Interviewer: The target is a coil containing protein from unclassified Caudoviricetes: MATLFIHAVIETQTKLEALHGLVTAFKMPKELGAAIGEASTRCKQLEDSIRRDSRLEAQLNIDEFKSYAQEALIITVNLGEPTIGNLLDRIFNEMNNDI

The starting nanobody, numbered sequentially like the target, is: EVQLQASGGGLVQAGGSLRLSCAASGRTFWINAMAWFRQAPGKEREFVTAIDWDNGRTSYTDSVKGRFTISRDNAKNTVYLEMNSLKPEDTAVYYCATEQRIRAYLATSPEDYDYWGQGTQVTVSS

Predicted complex (target, then binder):
């Protein structure tokens, strides 16, 4: 249902904002923080797209979210940071489990 | 849900070529990867190849490298498998599958794929 999906989008965005803050505070590489931040922005835009019933915009925001999410996961693998990587993996995949 | 329709199988002589197609329909928002698996009678389903839906990176099992090519058409939600230099050992039912989980690298285990097509038979005669 659209209402349940919006709740999952908001929850994901909230968790990504919190993790973005932690990554920044721990002075991890800028590209990791940037990817998390962009993924969070796409969640916010996805919420707006859903509320406007714009399927094309929603798909575009999902595509961009996936691209930044994958970038972040690759960065954590290259850093050898399994703790952050596992947390991001869980957060990034919450929305596709709730549909 | 995602529905997958595989087609293009058939009977071909060794050394021949076939092109398989797999079209996705339904809730395709979360396609992250599409893959081909194959299963010969009495054997386990085995990984053949996969393509990352967004960046186009590919993975191939060793026995098909240089002979098979996976490609995608995102506008049609379709992947293709071009099979060249076919061998009798390639005889199997070929299944396409899709994964919605976002990963750093492509999955090669059947357990990681969420939705499956009904398969298309490929038979390579000697």
């Amino acid at each position: 249902m659209a209402t349940l999906f919006i709740h999952a989008v908001i929850e994901t965005q909230t968790k990504l904002e919190a993790l973005h803050g932690l990554v920044t505070a721990f002075k991890m590489p800028k590209e990791l923080g940037a990817a998390i931040g962009e993924a969070s922005t796409r969640c916010k835009q996805l919420e707006d797209s859903i509320r406007r019933d714009s399927r094309l915009e929603a798909q575009l925001n999902i595509d961009e979210f996936k691209s930044y999410a994958q970038e972040a996961l690759i960065i954590t693998v290259n850093l050898g940071e399994p703790t952050i990587g596992n947390l991001l993996d869980r957060i990034f995949n919450e929305m596709n489990n709730d549909i | 849900e995602v529905q997958l329709q595989a087609s293009g199988g058939g009977l071909v002589q060794a050394g021949g070529s076939l092109r398989l197609s797999c079209a996705a329909s339904g809730r395709t928002f979360w396609i992250n990867a599409m893959a081909w698996f194959r299963q010969a009678p009495g054997k386990e389903r085995e990984f053949v190849t996969a393509i990352d839906w967004d960046n186009g990176r590919t993975s191939y099992t060793d026995s098909v490298k240089g002979r098979f090519t996976i490609s995608r058409d995102n506008a049609k939600n379709t992947v293709y498998l071009e099979m060249n230099s076919l061998k009798p050992e390639d005889t199997a039912v070929y299944y396409c599958a899709t994964e919605q989980r976002i990963r750093a690298y492509l999955a090669t285990s059947p357990e990681d794929y969420d939705y499956w097509g009904q398969g298309t038979q490929v038979t390579v005669s000697s």

Designer: All structures and binding effects here are computed predictions, not experimental results.

Interviewer: The first round gives the binder threonine in place of Trp30 and valine in place of Ile102. What do the original residues touch?

Designer: Trp30, in CDR1, lies against the target's Phe5, Ile62, Phe65, Lys66, Met95 and Asn96. Ile102, in CDR3, meets target Phe65, Lys66, Ala69 and Gln70, with a backbone hydrogen bond to Asn93. The pair is predicted to impair binding severely. No reliable pose emerges, perhaps because smaller side chains leave this largely hydrophobic surface underfilled.

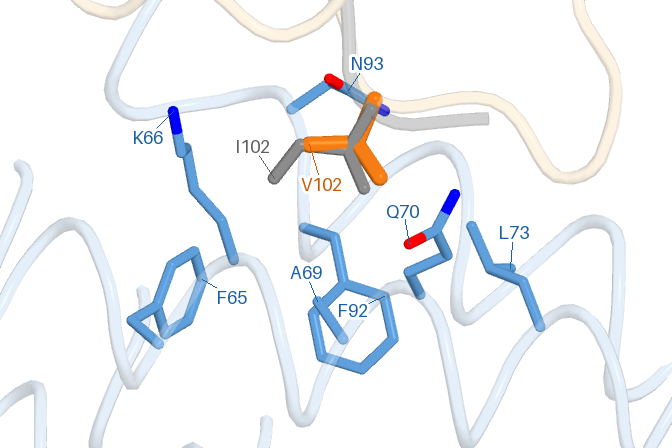
Valine (orange) in place of Ile102 (gray), overlaid on the baseline pose, with target residues (blue) including Phe65, Ala69 and Asn93. Only one of the repeated predictions is pictured each time, with dashes for its possible hydrogen bonds; the description keeps to bonds found in a majority of the models.

Interviewer: What about tyrosine in place of Phe29 and threonine in place of Asp52?

Designer: Phe29, in CDR1, rests on target Gln59 and Ile62, while Asp52, in CDR2, hydrogen-bonds to target Gln70. This is a predicted loss. Tyrosine keeps those neighbors and adds target Lys66 and Ile99, but threonine only grazes Gln70, and the binder's Arg103 loses its backbone bond there. Weaker anchoring at Gln70 may be responsible.

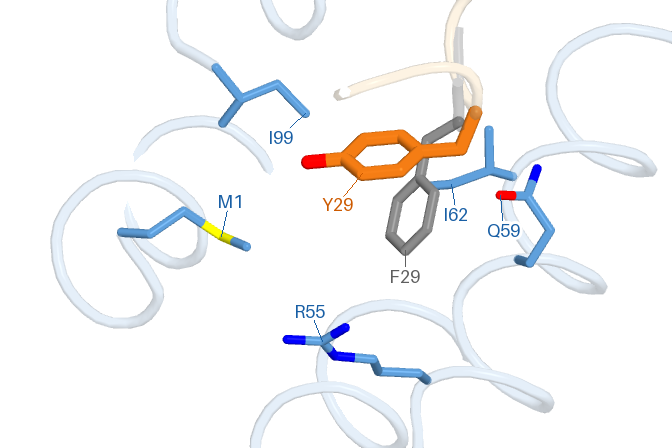
Tyrosine in place of Phe29, with target Gln59, Ile62 and Ile99.

Interviewer: And glutamate in place of Arg101, with phenylalanine in place of Tyr105?

Designer: In CDR3, Arg101 forms a salt bridge with target Asp89 and leans on Asn93, while Tyr105 touches target Val77. The predicted loss is large, with no dependable pose. Glutamate could repel Asp89, though the missing tyrosine hydroxyl may also matter.

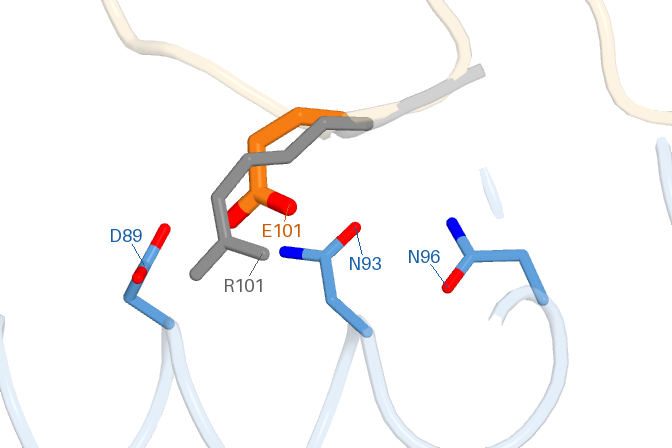
Glutamate in place of Arg101, overlaid on the baseline pose, with target Asp89, Asn93 and Asn96.

Interviewer: Next come glutamine in place of Trp30 and tyrosine in place of Ile102.

Designer: Both original residues cover the target's helix around Phe65 and Lys66. Replacing them is predicted to impair binding greatly, and the complex cannot be placed with confidence. Glutamine lacks tryptophan's broad nonpolar face, and tyrosine may be too bulky for isoleucine's space.

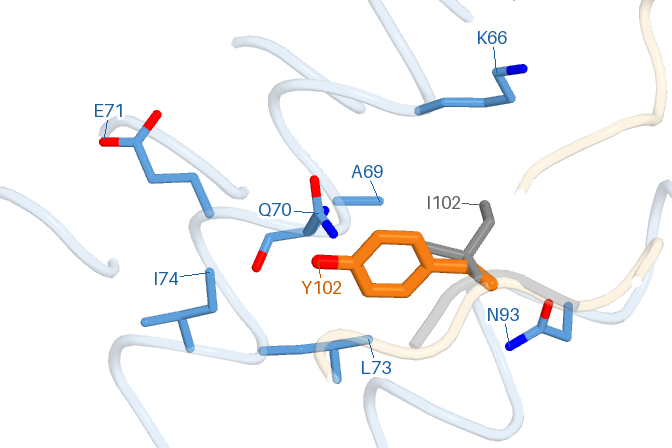
Tyrosine in place of Ile102, overlaid on the baseline pose, with target Lys66, Ala69, Gln70 and Leu73.

Interviewer: How do serine in place of Asp52 and threonine in place of Gln100 fare?

Designer: Asp52 bonds to target Gln70, and Gln100, in CDR3, bonds through its backbone to target Asn96. A large predicted loss follows. Threonine keeps the backbone bond, but serine has no stable contact and is probably too short. The binder's Asp54 also loses its salt bridge to target Lys66.

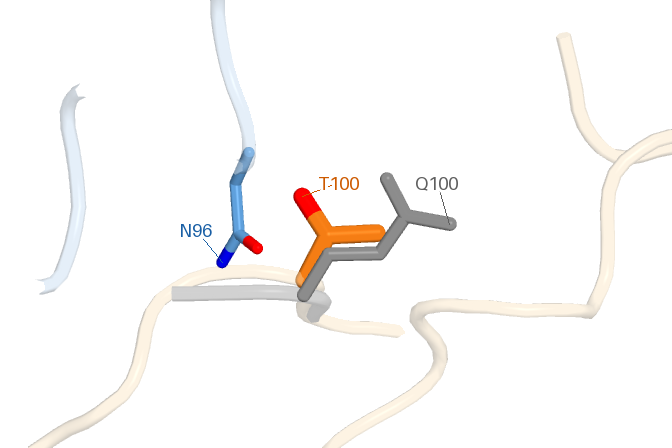
Threonine in place of Gln100, with target Asn96.

Interviewer: What of alanine in place of Asn55 and phenylalanine in place of Arg57, both in CDR2?

Designer: Asn55 hydrogen-bonds to target Gln70, whereas Arg57 hardly reaches target Ile74. These mutations are predicted to impair binding. Both new residues merely brush Gln70, and the salt bridge to target Lys66 disappears, so polar contacts seem to be surrendered for little packing.

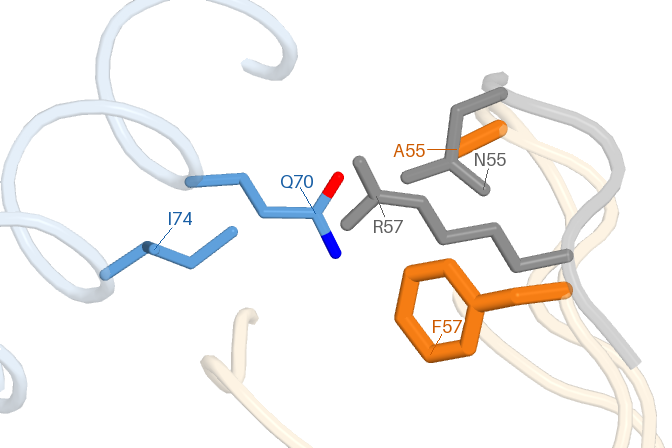
Alanine in place of Asn55 and phenylalanine in place of Arg57, with target Gln70 and Ile74.

Interviewer: And leucine in place of Ile31, with valine in place of Asp54?

Designer: Ile31, in CDR1, makes a backbone bond to target Lys66. Asp54, in CDR2, pairs with that lysine but sits near the target's negative Asp63. The result is a predicted gain, and both mutations enter the baseline. Leucine keeps the backbone bond, while valine settles against target Lys66 and Ser67. Relieving repulsion and adding packing may outweigh the lost salt bridge, although leucine's share cannot be separated.

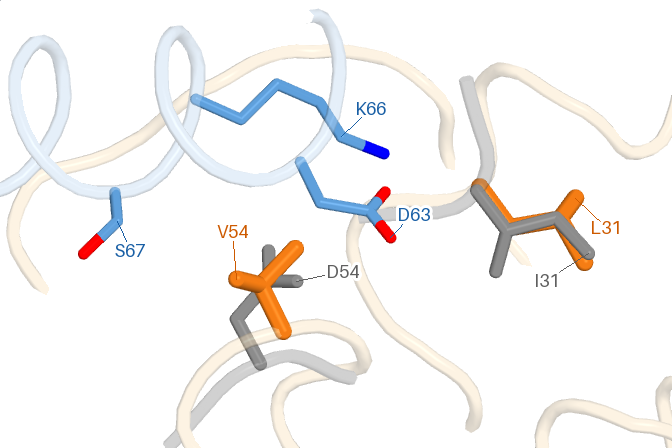
Valine in place of Asp54 and leucine in place of Ile31, with target Asp63, Lys66 and Ser67.

Interviewer: What happens with alanine in place of Val54 and glutamate in place of Gln100?

Designer: Val54 covers target Lys66 and Ser67, and Gln100 has its backbone bond to target Asn96. The combination is predicted to impair binding. That bond survives, but alanine touches target Asp63 instead. Reduced packing or the added negative charge could account for it.

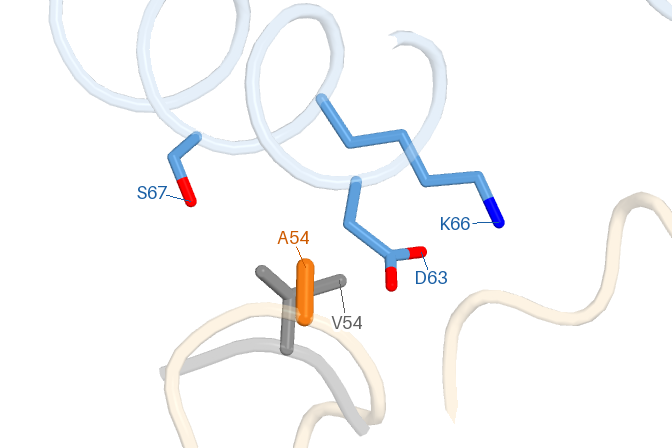
Alanine in place of Val54, with target Asp63, Lys66 and Ser67.

Interviewer: Then glutamate in place of Arg27 and valine in place of Ile102?

Designer: Arg27, in CDR1, now hydrogen-bonds to the backbone of target Ile99, and Ile102 sits against target Lys66, Ala69 and Gln70. Here there is a predicted loss. Valine preserves isoleucine's contacts, while glutamate finds no lasting partner. Losing Ile99 may contribute, as may valine's smaller volume.

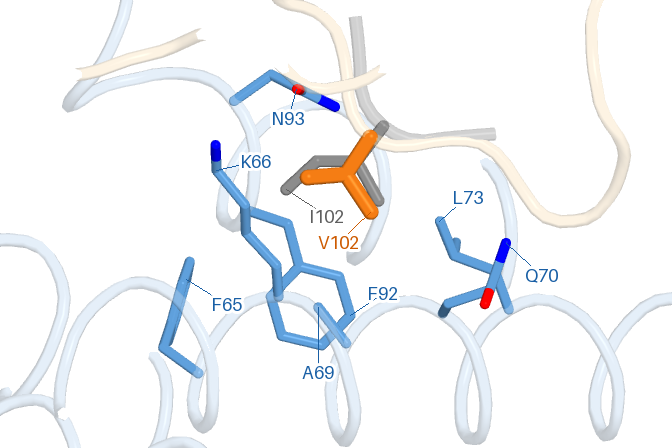
Valine in place of Ile102, with target Lys66, Ala69, Gln70 and Asn93.

Interviewer: How about glutamine in place of Asn55 and phenylalanine in place of Arg103?

Designer: Both originals hydrogen-bond to target Gln70, Arg103 through its backbone in CDR3. This round is predicted to impair binding sharply. Without a trustworthy pose, contacts cannot explain why, but a longer amide or a new aromatic ring might disturb the fit around Gln70.

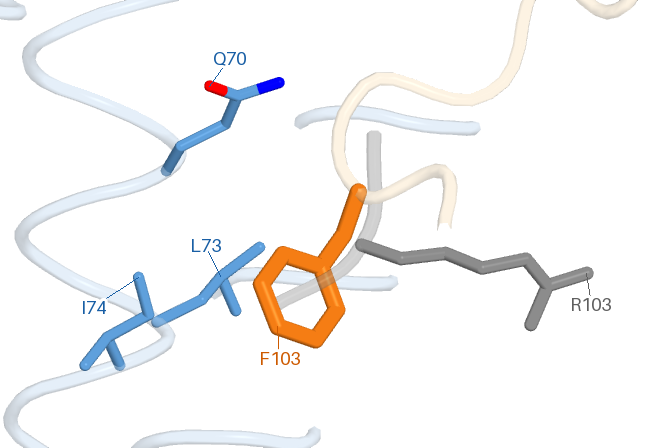
Phenylalanine in place of Arg103, with target Gln70, Leu73 and Ile74.

Interviewer: What follows from histidine in place of Arg27 and serine in place of Arg101?

Designer: Arg27 holds the backbone of target Ile99, and Arg101 pairs with target Asp89. The predicted loss is substantial. Histidine scarcely meets Ile99, and serine only skims target Asn93 and Asn96. Arginine's reach probably helps at both sites, as does its charge opposite Asp89.

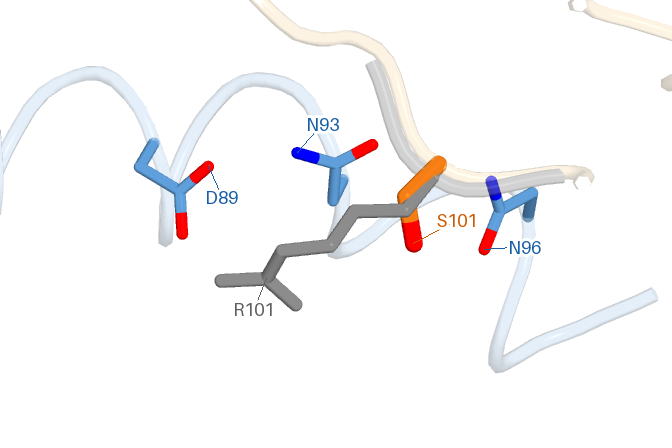
Serine in place of Arg101, with target Asp89, Asn93 and Asn96.

Interviewer: And glutamine in place of Leu31, with leucine in place of Asp52?

Designer: Leu31 bonds through its backbone to target Lys66, and Asp52 bonds to target Gln70. Together the mutations bring a large predicted loss. Glutamine retains the backbone bond, but leucine's side chain cannot hydrogen-bond, and the binder's Asn32 loses its bond to Lys66. A thinner polar network is a plausible cause.

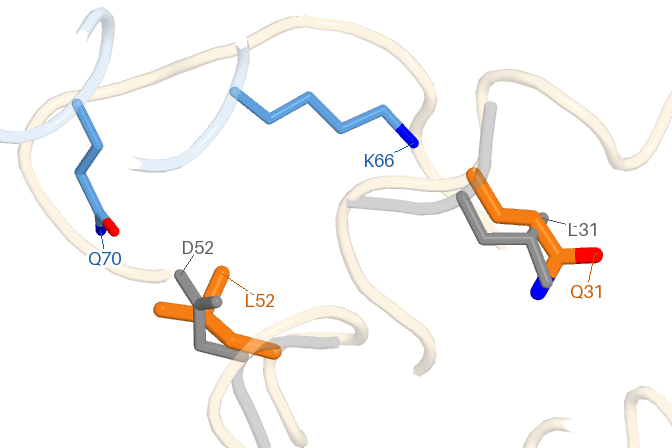
Glutamine in place of Leu31 and leucine in place of Asp52, with target Lys66 and Gln70.

Interviewer: Next are asparagine in place of Asp52 and aspartate in place of the binder's Glu99.

Designer: Asp52 bonds to target Gln70, while Glu99, in CDR3, has no persistent target contact. The pair is predicted to improve binding and joins the baseline. Asparagine keeps the Gln70 bond, Asp99 stays unengaged, and the binder's Phe29 shifts onto target Phe5, Ala58 and Gln59. A neutral amide may cost less to bury than a carboxylate, though Asp99 could act indirectly through loop shape.

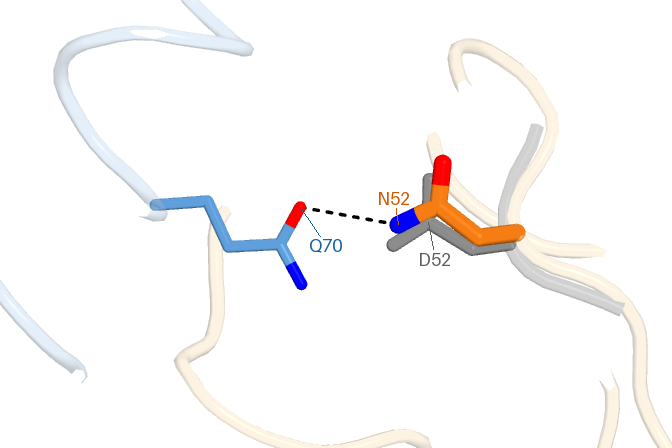
Asparagine in place of Asp52, with target Gln70.

Interviewer: What about threonine in place of Asn52 and histidine in place of Arg103?

Designer: Asn52 bonds to target Gln70, and Arg103 now only brushes target Gln70 and Leu73. A large predicted loss results. Histidine is similarly peripheral, while threonine gives up the hydrogen bond. That again suggests position 52 needs polar reach, without ruling out an effect from histidine.

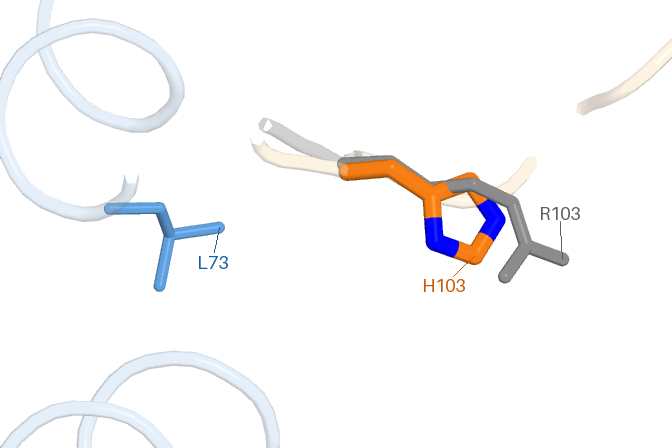
Histidine in place of Arg103, with target Leu73.

Interviewer: And phenylalanine in place of Val54, with aspartate in place of Asn55?

Designer: Val54 now lies against target Asp63 and Lys66, and Asn55 bonds to target Gln70. The change is predicted to impair binding heavily. Both replacements keep those contacts, although the binder's Ala104 loses its backbone bond to Gln70. The contacts explain little; extra bulk or a partly buried charge may be costly.

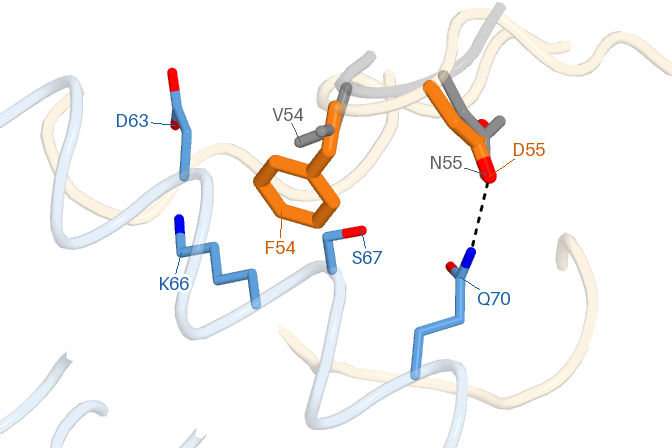
Phenylalanine in place of Val54 and aspartate in place of Asn55, with target Asp63, Lys66, Ser67 and Gln70.

Interviewer: How do lysine in place of Asn32 and threonine in place of Ala104 compare?

Designer: Asn32, in CDR1, touches target Lys66. Ala104, in CDR3, nestles against target Leu73 and Ile74 besides bonding to Gln70. The predicted loss is severe, leaving no credible pose. Lysine could repel Lys66, and branched threonine could crowd the helix.

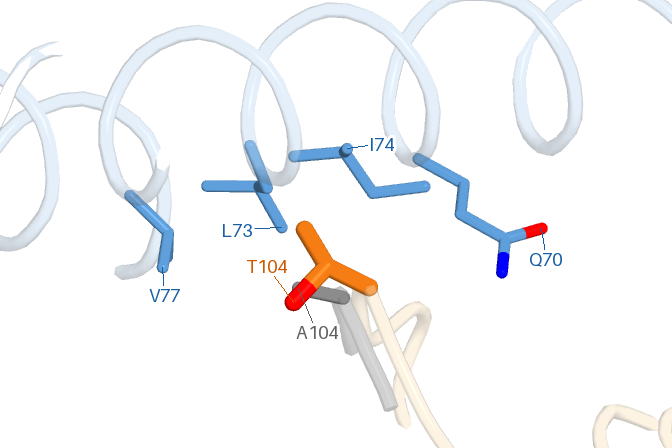
Threonine in place of Ala104, overlaid on the baseline pose, with target Gln70, Leu73, Ile74 and Val77.

Interviewer: What of isoleucine in place of Phe29 and histidine in place of Tyr105?

Designer: Phe29 spans target Phe5, Ala58, Gln59 and Ile62, while Tyr105 now just grazes target Val77. This is predicted to impair binding. Histidine stays marginal, and isoleucine misses Phe5 and Ala58, suggesting that the phenyl ring fills this patch better.

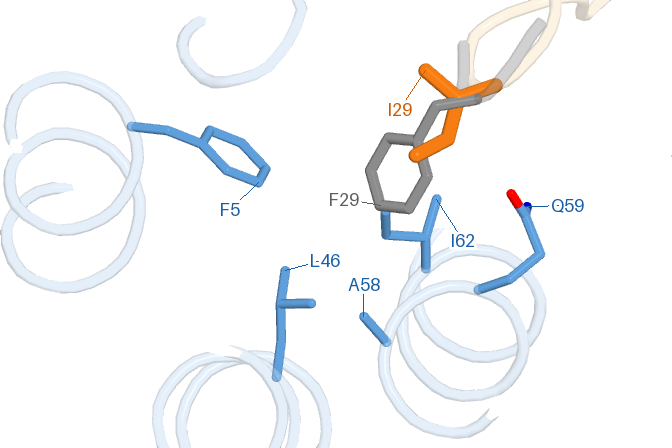
Isoleucine in place of Phe29, with target Phe5, Ala58, Gln59 and Ile62.

Interviewer: And serine in place of Asn52, with valine in place of Gln100?

Designer: Asn52 bonds to target Gln70, and Gln100's backbone to target Asn96. The outcome is a predicted loss. Valine maintains the backbone bond, but serine makes no consistent contact, so the missing Gln70 bond is the likelier cause.

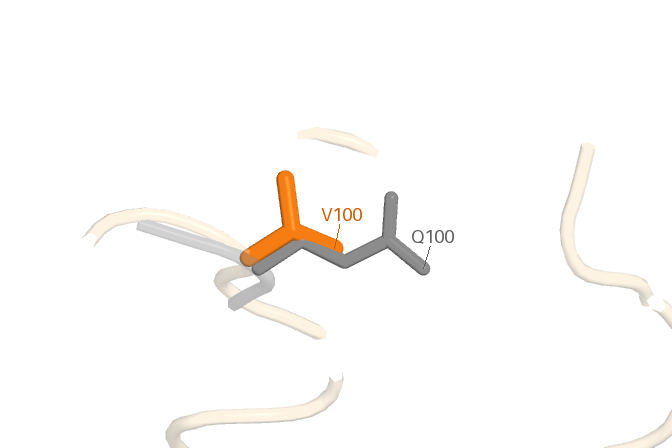
Valine in place of Gln100, with no target residue close enough to be drawn.

Interviewer: Which design comes out best overall?

Designer: The baseline carrying Leu31, Asn52, Val54 and Asp99, which shows a large predicted gain over the start and a confidently modelled interface: EVQLQASGGGLVQAGGSLRLSCAASGRTFWLNAMAWFRQAPGKEREFVTAINWVNGRTSYTDSVKGRFTISRDNAKNTVYLEMNSLKPEDTAVYYCATDQRIRAYLATSPEDYDYWGQGTQVTVSS

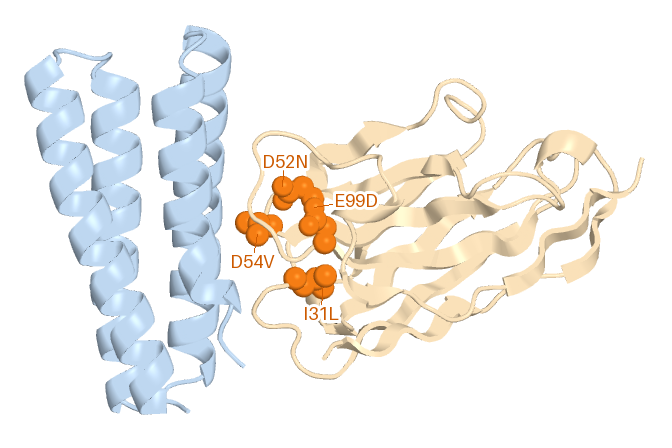
The whole final complex, with the target pale blue, the binder pale orange and side chains that differ from the start as orange spheres.

Interviewer: So what does this target want from a binder?

Designer: The predictions favor hydrophobic coverage of its helices: aromatic Phe29 and Trp30 around target Phe5 and Ile62, Ile102 against target Phe65, Ala69 and Phe92, and small Ala104 beside target Leu73 and Ile74. They also favor neutral asparagines at binder positions 52 and 55 bonding to target Gln70, positive Arg101 opposite target Asp89, and medium-sized, uncharged Val54 near target Asp63.

Because the mutations come in pairs, individual preferences remain inferences. Still, the predictions argue against shrinking the binder's hydrophobic anchors, placing like charges beside target Asp63, Lys66 or Asp89, and giving binder position 52 a side chain that fails to bond with Gln70.